The target was a Rieske domain-containing protein from Gammaproteobacteria.

Target sequence: MFYPLERLMNLYDGYQRGFTVNGHSLLLVQDNGRCYLLRNTCPHQQAPLTHATMNNGYLRCPAHGMEFNLMTGKSQGGCSQELQFIAIAYEGNQLGVEI

Starting nanobody (VHH), numbered sequentially along the chain: EVQLLESGGGEVQPGGSLRLSCAASGFTISSNNMHWYRQAPGKQREWVSTIQPSGATEYASSVKGRFTISRDNAKNTLYLQMSSLRAEDTAVYYCAKIGISKEPGVATFYWGQGTLVTVKP

All structures and effects on binding described here were computed predictions, not measurements.

Round 1 changed Ile100 to Leu and Ala107 to Thr, both in the binder's CDR3, and the variant fell far below the starting baseline in silico. Ile100 had rested on target Ile88 and Tyr90, while Ala107 had touched target Ile88 and made a backbone hydrogen bond with Cys35. The variant could not be placed reliably on the target. The fit around target Ile88 may have been sensitive to side-chain shape.

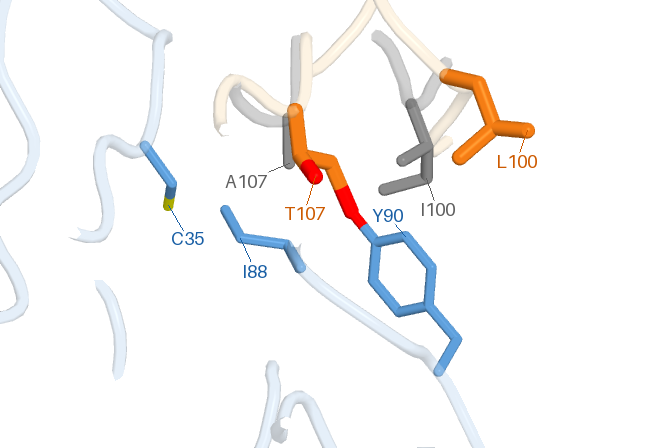
Ile100 to Leu and Ala107 to Thr, with old side chains in gray, new ones in orange and target Cys35, Ile88 and Tyr90 in blue. The close-ups each come from a single predicted structure, whose polar contacts are dashed; the description keeps to bonds found in a majority of the models.

In round 2, the CDR3 mutations Ala107 to Trp and Thr108 to Gln were expected to give a much weaker binder. Thr108 had only grazed target Gly33 and Arg34, and no dependable binding mode emerged. An indole may have been too large for the place where alanine's methyl met target Ile88.

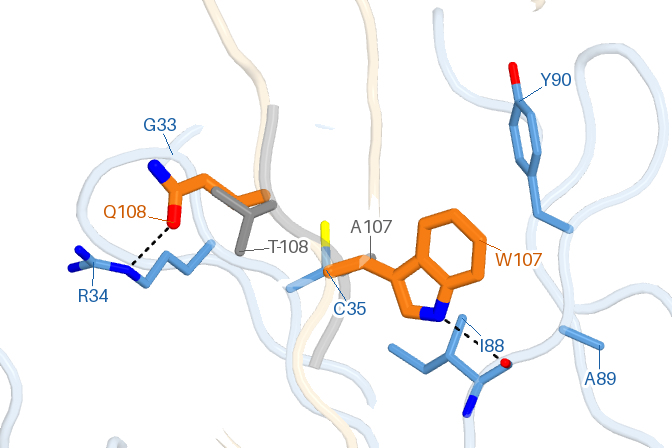
Ala107 to Trp and Thr108 to Gln beside target Arg34, Cys35, Ile88 and Tyr90.

Round 3 paired His35 to Phe in CDR1 with Glu58 to Thr in CDR2, and underperformed heavily in silico. His35 had hydrogen-bonded to target Tyr90, and Glu58 had made a salt bridge with target Arg7 and a hydrogen bond with Asn93. The new complex was too uncertain to read, but phenylalanine lacks histidine's polar nitrogens and threonine lacks glutamate's charge and reach.

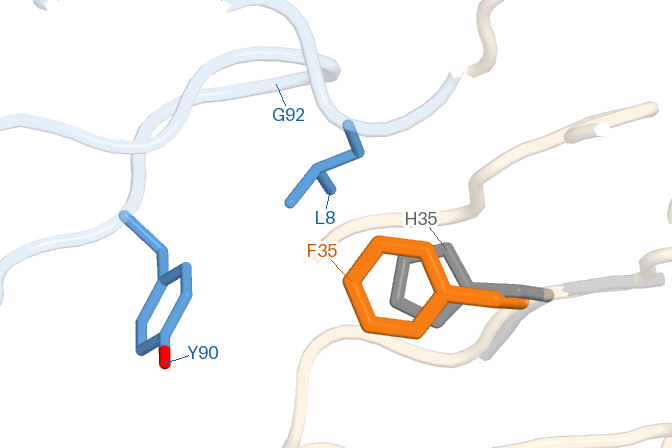
His35 to Phe near target Leu8, Tyr90 and Gly92.

With His35 to Ala and Thr108 to Asp, round 4 was predicted to bind far more weakly than the baseline. Alanine removed the ring that had bonded to target Tyr90, and aspartate added a charge where threonine had brushed target Gly33 and Arg34. Without a trustworthy pose, the cause stayed unclear.

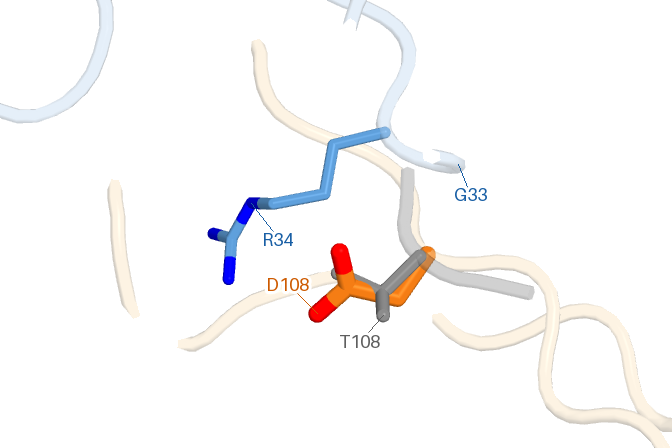
Thr108 to Asp next to target Gly33 and Arg34.

Round 5 introduced Thr50 to Asn in CDR2 and Lys102 to Trp in CDR3, and underperformed in silico. Thr50 had scarcely reached target Asn93, whereas Asn50 lay against it and formed a hydrogen bond. Binder position 102 had no lasting target contact before or after, so the contacts did not explain the decline.

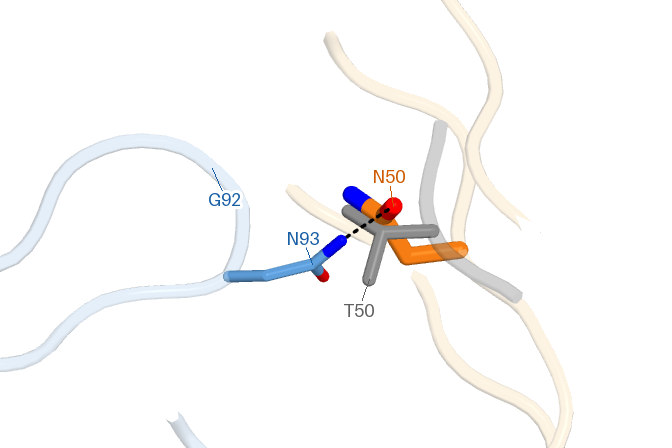
Thr50 to Asn by target Gly92 and Asn93.

Ala107 to Arg and Thr108 to Gln, in round 6, gave a much weaker expected binder. No convincing complex was predicted. A long, charged side chain was plausibly a poor replacement for a methyl against hydrophobic target Ile88, although the glutamine, also present in round 2, could have contributed.

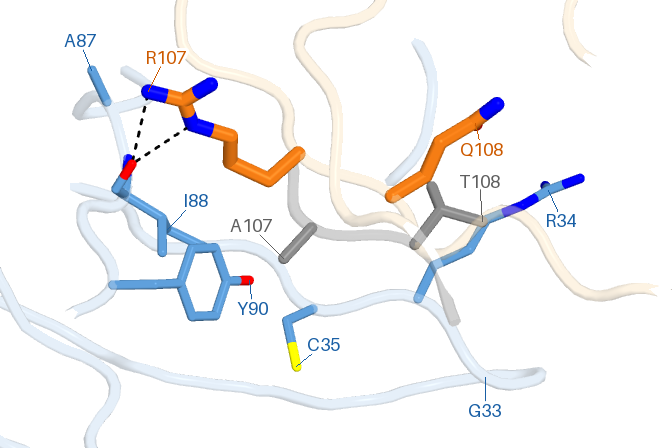
Ala107 to Arg and Thr108 to Gln with target Arg34, Cys35, Ile88 and Tyr90.

Round 7 combined Glu58 to Pro with Ile100 to Asp and did far worse than the baseline in silico. Its position on the target was unresolved. Proline could not supply the carboxylate that had engaged target Arg7 and Asn93, and aspartate was probably ill suited to the largely nonpolar surface of target Ile88 and Tyr90.

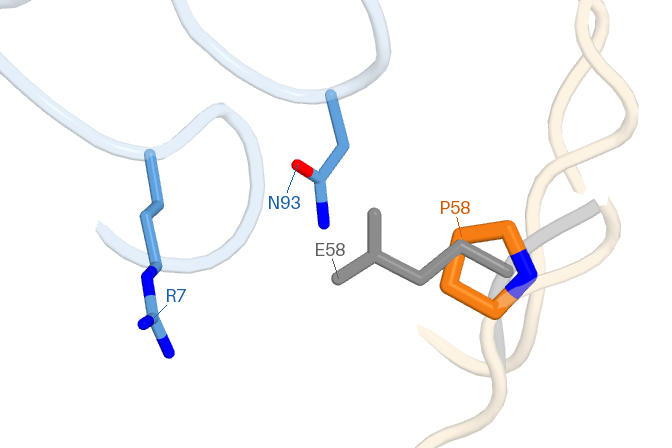
Glu58 to Pro opposite target Arg7 and Asn93.

In round 8, Thr50 to Glu and Ala107 to Met underperformed in silico. Again there was no reliable pose. Methionine may have crowded the spot beside target Ile88, while the effect of a new charge near target Asn93 could not be judged separately.

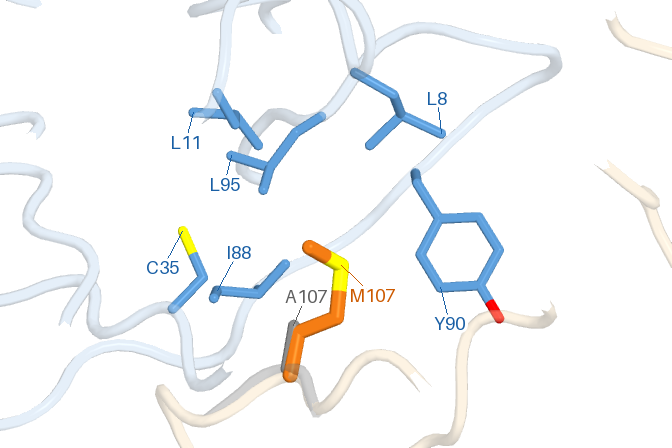
Ala107 to Met among target Leu8, Leu11, Cys35, Ile88, Tyr90 and Leu95.

Round 9 made the CDR3 mutations Ile100 to Pro and Phe109 to Pro, and predicted binding weakened sharply. Phe109 had lain against target Gly33 and shared a backbone hydrogen bond with it. The variant had no credible placement. Proline restricts the backbone and has no amide hydrogen, so these mutations may have distorted the loop as well as removing hydrophobic bulk.

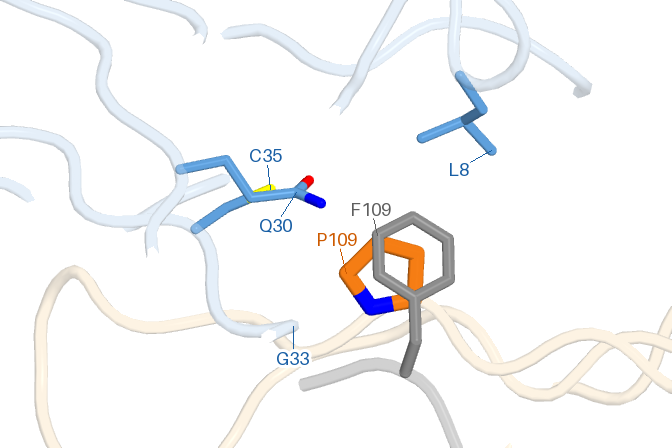
Phe109 to Pro near target Leu8, Gln30, Gly33 and Cys35.

Round 10 made the CDR3 mutations Pro104 to Arg and Gly105 to Lys, and outperformed the baseline by a wide margin in silico. Pro104 had touched target Phe85, and Gly105 had made a backbone hydrogen bond with target Leu37. Arg104 instead lay on target Ala87 and bonded to the backbone of Ile88 through both its main chain and its side chain. Lys105 gave up the Leu37 bond and took over the contact with target Phe85, and binder His35 gained packing against target Leu8. The loop seemed to have found a better seat, though neither mutation could be credited alone. This variant became the baseline.

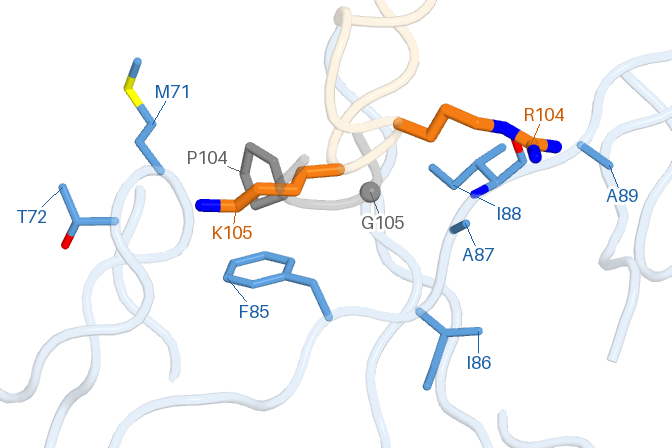
Pro104 to Arg and Gly105 to Lys along target Phe85, Ile86, Ala87 and Ile88.

In round 11, Ile98 to Val and Thr108 to Asp, both in CDR3, performed about level with the baseline in silico. The smaller valine kept isoleucine's contacts with target Leu8 and Tyr90. Asp108 packed against target Arg34, as threonine had in this baseline, and added a salt bridge to it. Binder Asn33 also gained a hydrogen bond to target Tyr90. However, binder Arg104 came near the like charge of Arg34 and lost both its contact with target Ala87 and its main-chain bond to Ile88. Gains and losses may have cancelled, and neither mutation was kept.

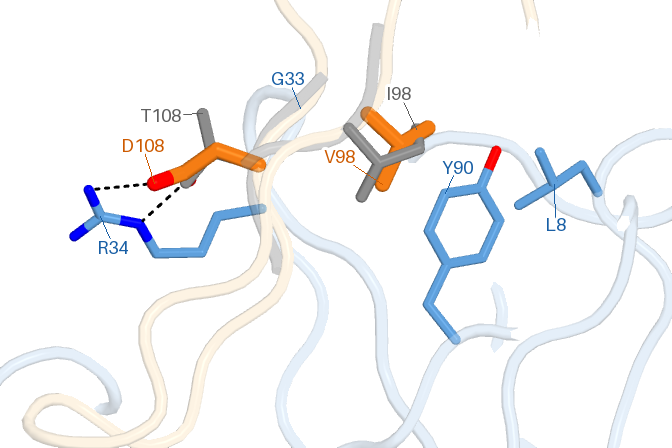
Ile98 to Val and Thr108 to Asp with target Leu8, Gly33, Arg34 and Tyr90.

Round 12 changed Arg104 to Tyr and Phe109 to Trp, and the result was expected to be a stronger binder. Tyr104 let go of target Ala87 and Ile88 and found no steady partner. Trp109 kept phenylalanine's packing against target Leu11 and Gly33 and the backbone bond to Gly33. It also reached target Leu8 and hydrogen-bonded to Gln30, which phenylalanine had merely touched. The larger ring and its NH donor probably suited this hydrophobic patch with a polar edge. Binder Asn33 shifted its packing from target Tyr90 and Gly92 to Leu8, and binder His35 lost its bond to Tyr90. Both mutations entered the baseline, alongside Lys105.

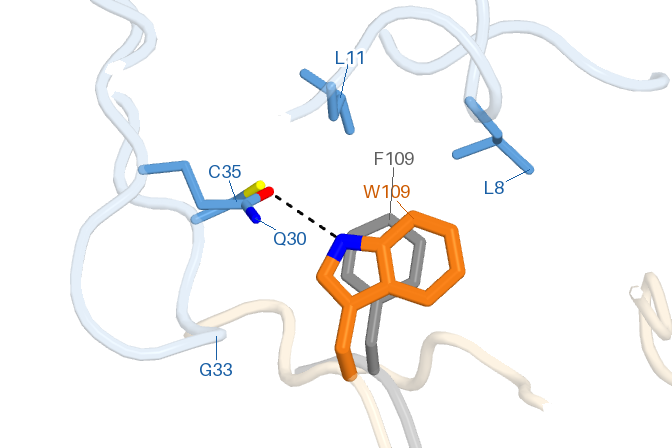
Phe109 to Trp among target Leu8, Leu11, Gln30, Gly33 and Cys35.

Gln52 to Tyr in CDR2 and Ile100 to Val made up round 13, which greatly underperformed the new baseline in silico. Tyr52 covered target Gly92 and Asn93 as glutamine had. Val100, a carbon smaller than isoleucine, held target Tyr90 but no longer reached Ile88. Among other shifts, binder Trp109 lost target Leu11 and binder Asn33 moved from target Leu8 to Tyr90. Looser hydrophobic packing was a possible cause.

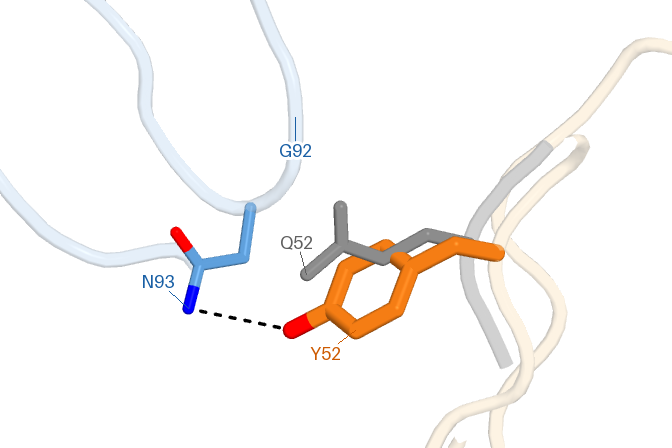
Gln52 to Tyr beside target Gly92 and Asn93.

Round 14 tested Gln52 to Tyr with Trp109 to Phe, giving a weaker predicted binder. Tyr52 again preserved the contacts with target Gly92 and Asn93. Phe109 kept the backbone bond to target Gly33 but lost the packing against Leu8 and Leu11 and the hydrogen bond to Gln30. The salt bridge between binder Glu58 and target Arg7 also disappeared, so several losses could have contributed.

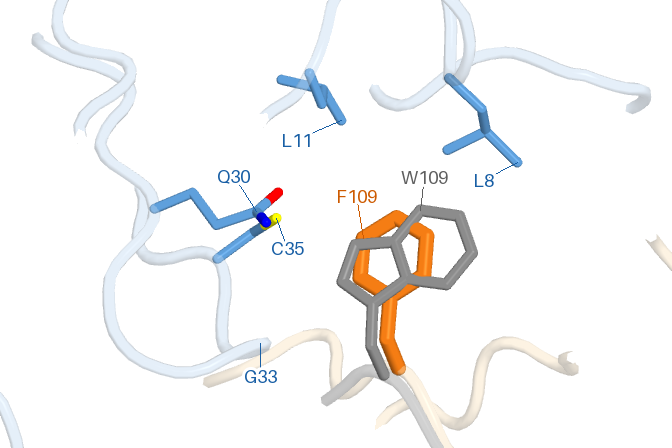
Trp109 to Phe with target Leu8, Leu11, Gln30, Gly33 and Cys35.

In round 15, Pro53 to Arg in CDR2 and Trp109 to Phe underperformed in silico. Neither residue at binder position 53 engaged the target consistently. Phe109 touched target Leu11, Gln30 and Gly33, but missed Leu8 and could not hydrogen-bond to Gln30. New hydrogen bonds from binder His35 to target Tyr90 and from binder Thr50 to target Asn93 apparently did not compensate.

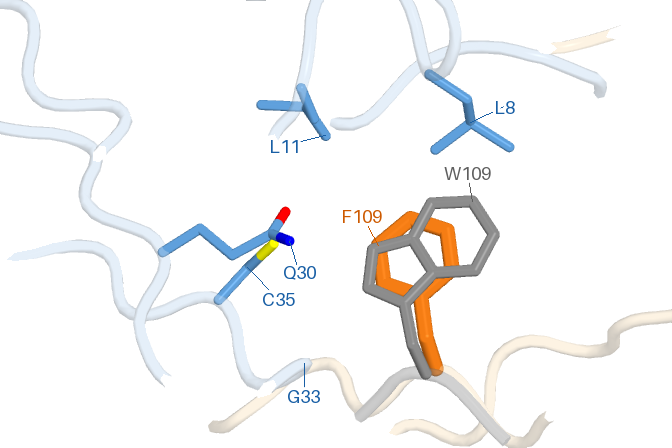
Trp109 to Phe near target Leu8, Leu11, Gln30 and Gly33.

Round 16 brought Ile100 to Tyr and Trp109 to Tyr, and the variant was expected to bind much more weakly. The complex was too doubtful for contacts to be assigned. Tyrosine may have been too bulky against target Ile88 and Tyr90, or a poor match for the indole's place between target Leu8 and Gln30.

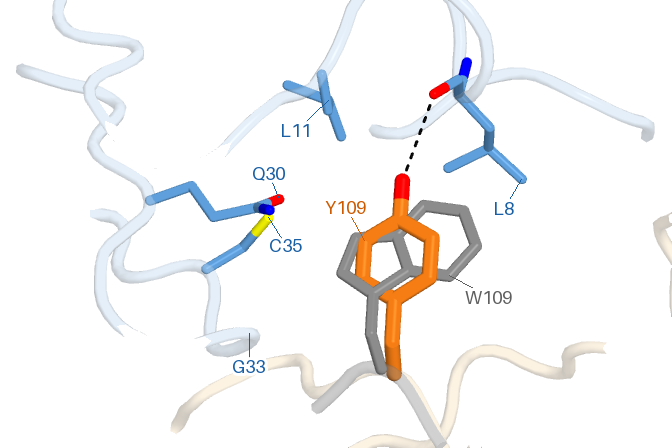
Trp109 to Tyr beside target Leu8, Leu11, Gln30 and Gly33.

With Ile29 to Phe in CDR1 and Trp109 to Phe, round 17 fell short of the baseline in silico. Binder position 29 had no stable target contact in either form. This time Phe109 reached target Leu8 and Leu11, but it lacked the packing against Gly33 and the hydrogen bond to Gln30. That bond was missing in every return to phenylalanine, as was the contact between binder Asn33 and target Leu8. This suggested that tryptophan mattered, although it was never changed alone.

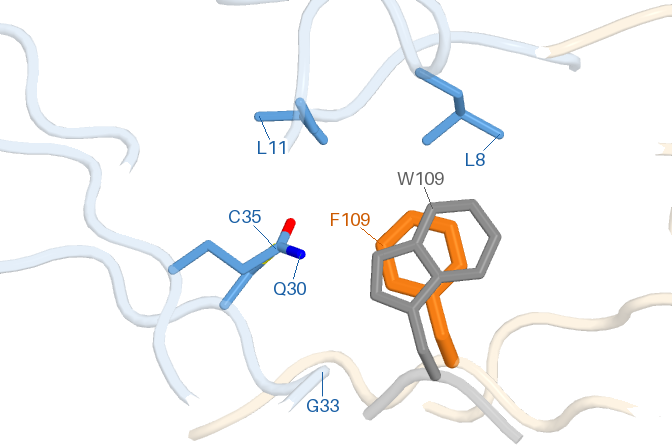
Trp109 to Phe among target Leu8, Leu11, Gln30, Gly33 and Cys35.

Round 18 changed Gln52 to Arg and Thr108 to Val, and underperformed by a large margin in silico. Arg52 kept glutamine's contact with target Gly92 but lost Asn93, while Val108 settled against target Arg34, which threonine had only skimmed. Binder Asn33 lost target Leu8, and binder Trp109 lost target Leu11. The long arginine may have disturbed the wider fit, but a role for valine could not be excluded.

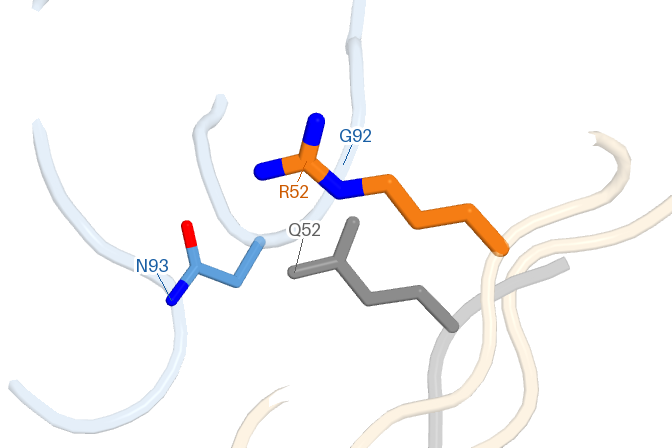
Gln52 to Arg next to target Gly92 and Asn93.

The best design of the series came from round 12. It differed from the start by Pro104 to Tyr, Gly105 to Lys and Phe109 to Trp, and was expected to be a far stronger binder, with an interface predicted at moderate confidence.

Final sequence: EVQLLESGGGEVQPGGSLRLSCAASGFTISSNNMHWYRQAPGKQREWVSTIQPSGATEYASSVKGRFTISRDNAKNTLYLQMSSLRAEDTAVYYCAKIGISKEYKVATWYWGQGTLVTVKP

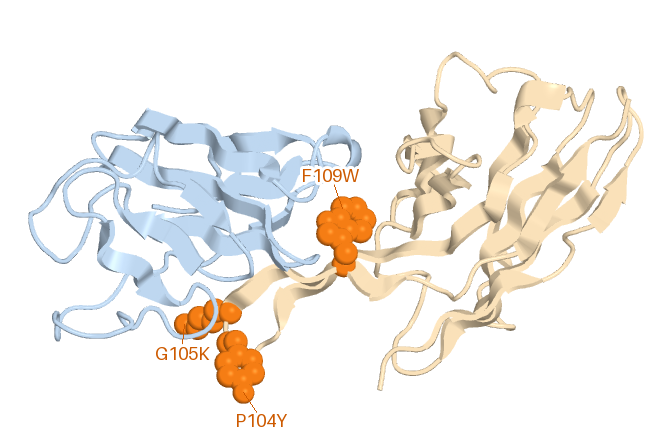
The whole final complex, with the target in pale blue, the binder in pale orange and the side chains that differ from the start as orange spheres.

Overall, the predictions favored a binder whose CDR3 covered the target's hydrophobic surface and paired with its backbone. Binder Ile98 lay on target Leu8 and Tyr90, where valine also appeared tolerable, and binder Ile100 spanned target Ile88 and Tyr90. Binder Val106 rested on target Arg34 and Tyr36, and the small Ala107 bonded to the backbone of target Cys35. At binder position 109 the preference was for tryptophan, which combined packing against target Leu8 and Leu11 with hydrogen bonds to Gln30 and Gly33. Binder Tyr104 and Lys105 arrived in favorable pairs but had no steady contacts in the final model, so their own roles remained uncertain.

Outside CDR3, the favored design had the acidic Glu58 facing target Arg7 and Asn93, and the neutral, polar Gln52 on target Gly92 and Asn93. Binder Asn33 and His35 met target Leu8, and framework Trp47 covered target Met9. Because mutations always came in pairs, what to avoid could only be inferred. The predictions disfavored variants that enlarged binder Ala107, replaced Ile100, His35 or Glu58, put tyrosine or arginine at 52, or placed a smaller ring than tryptophan's at 109.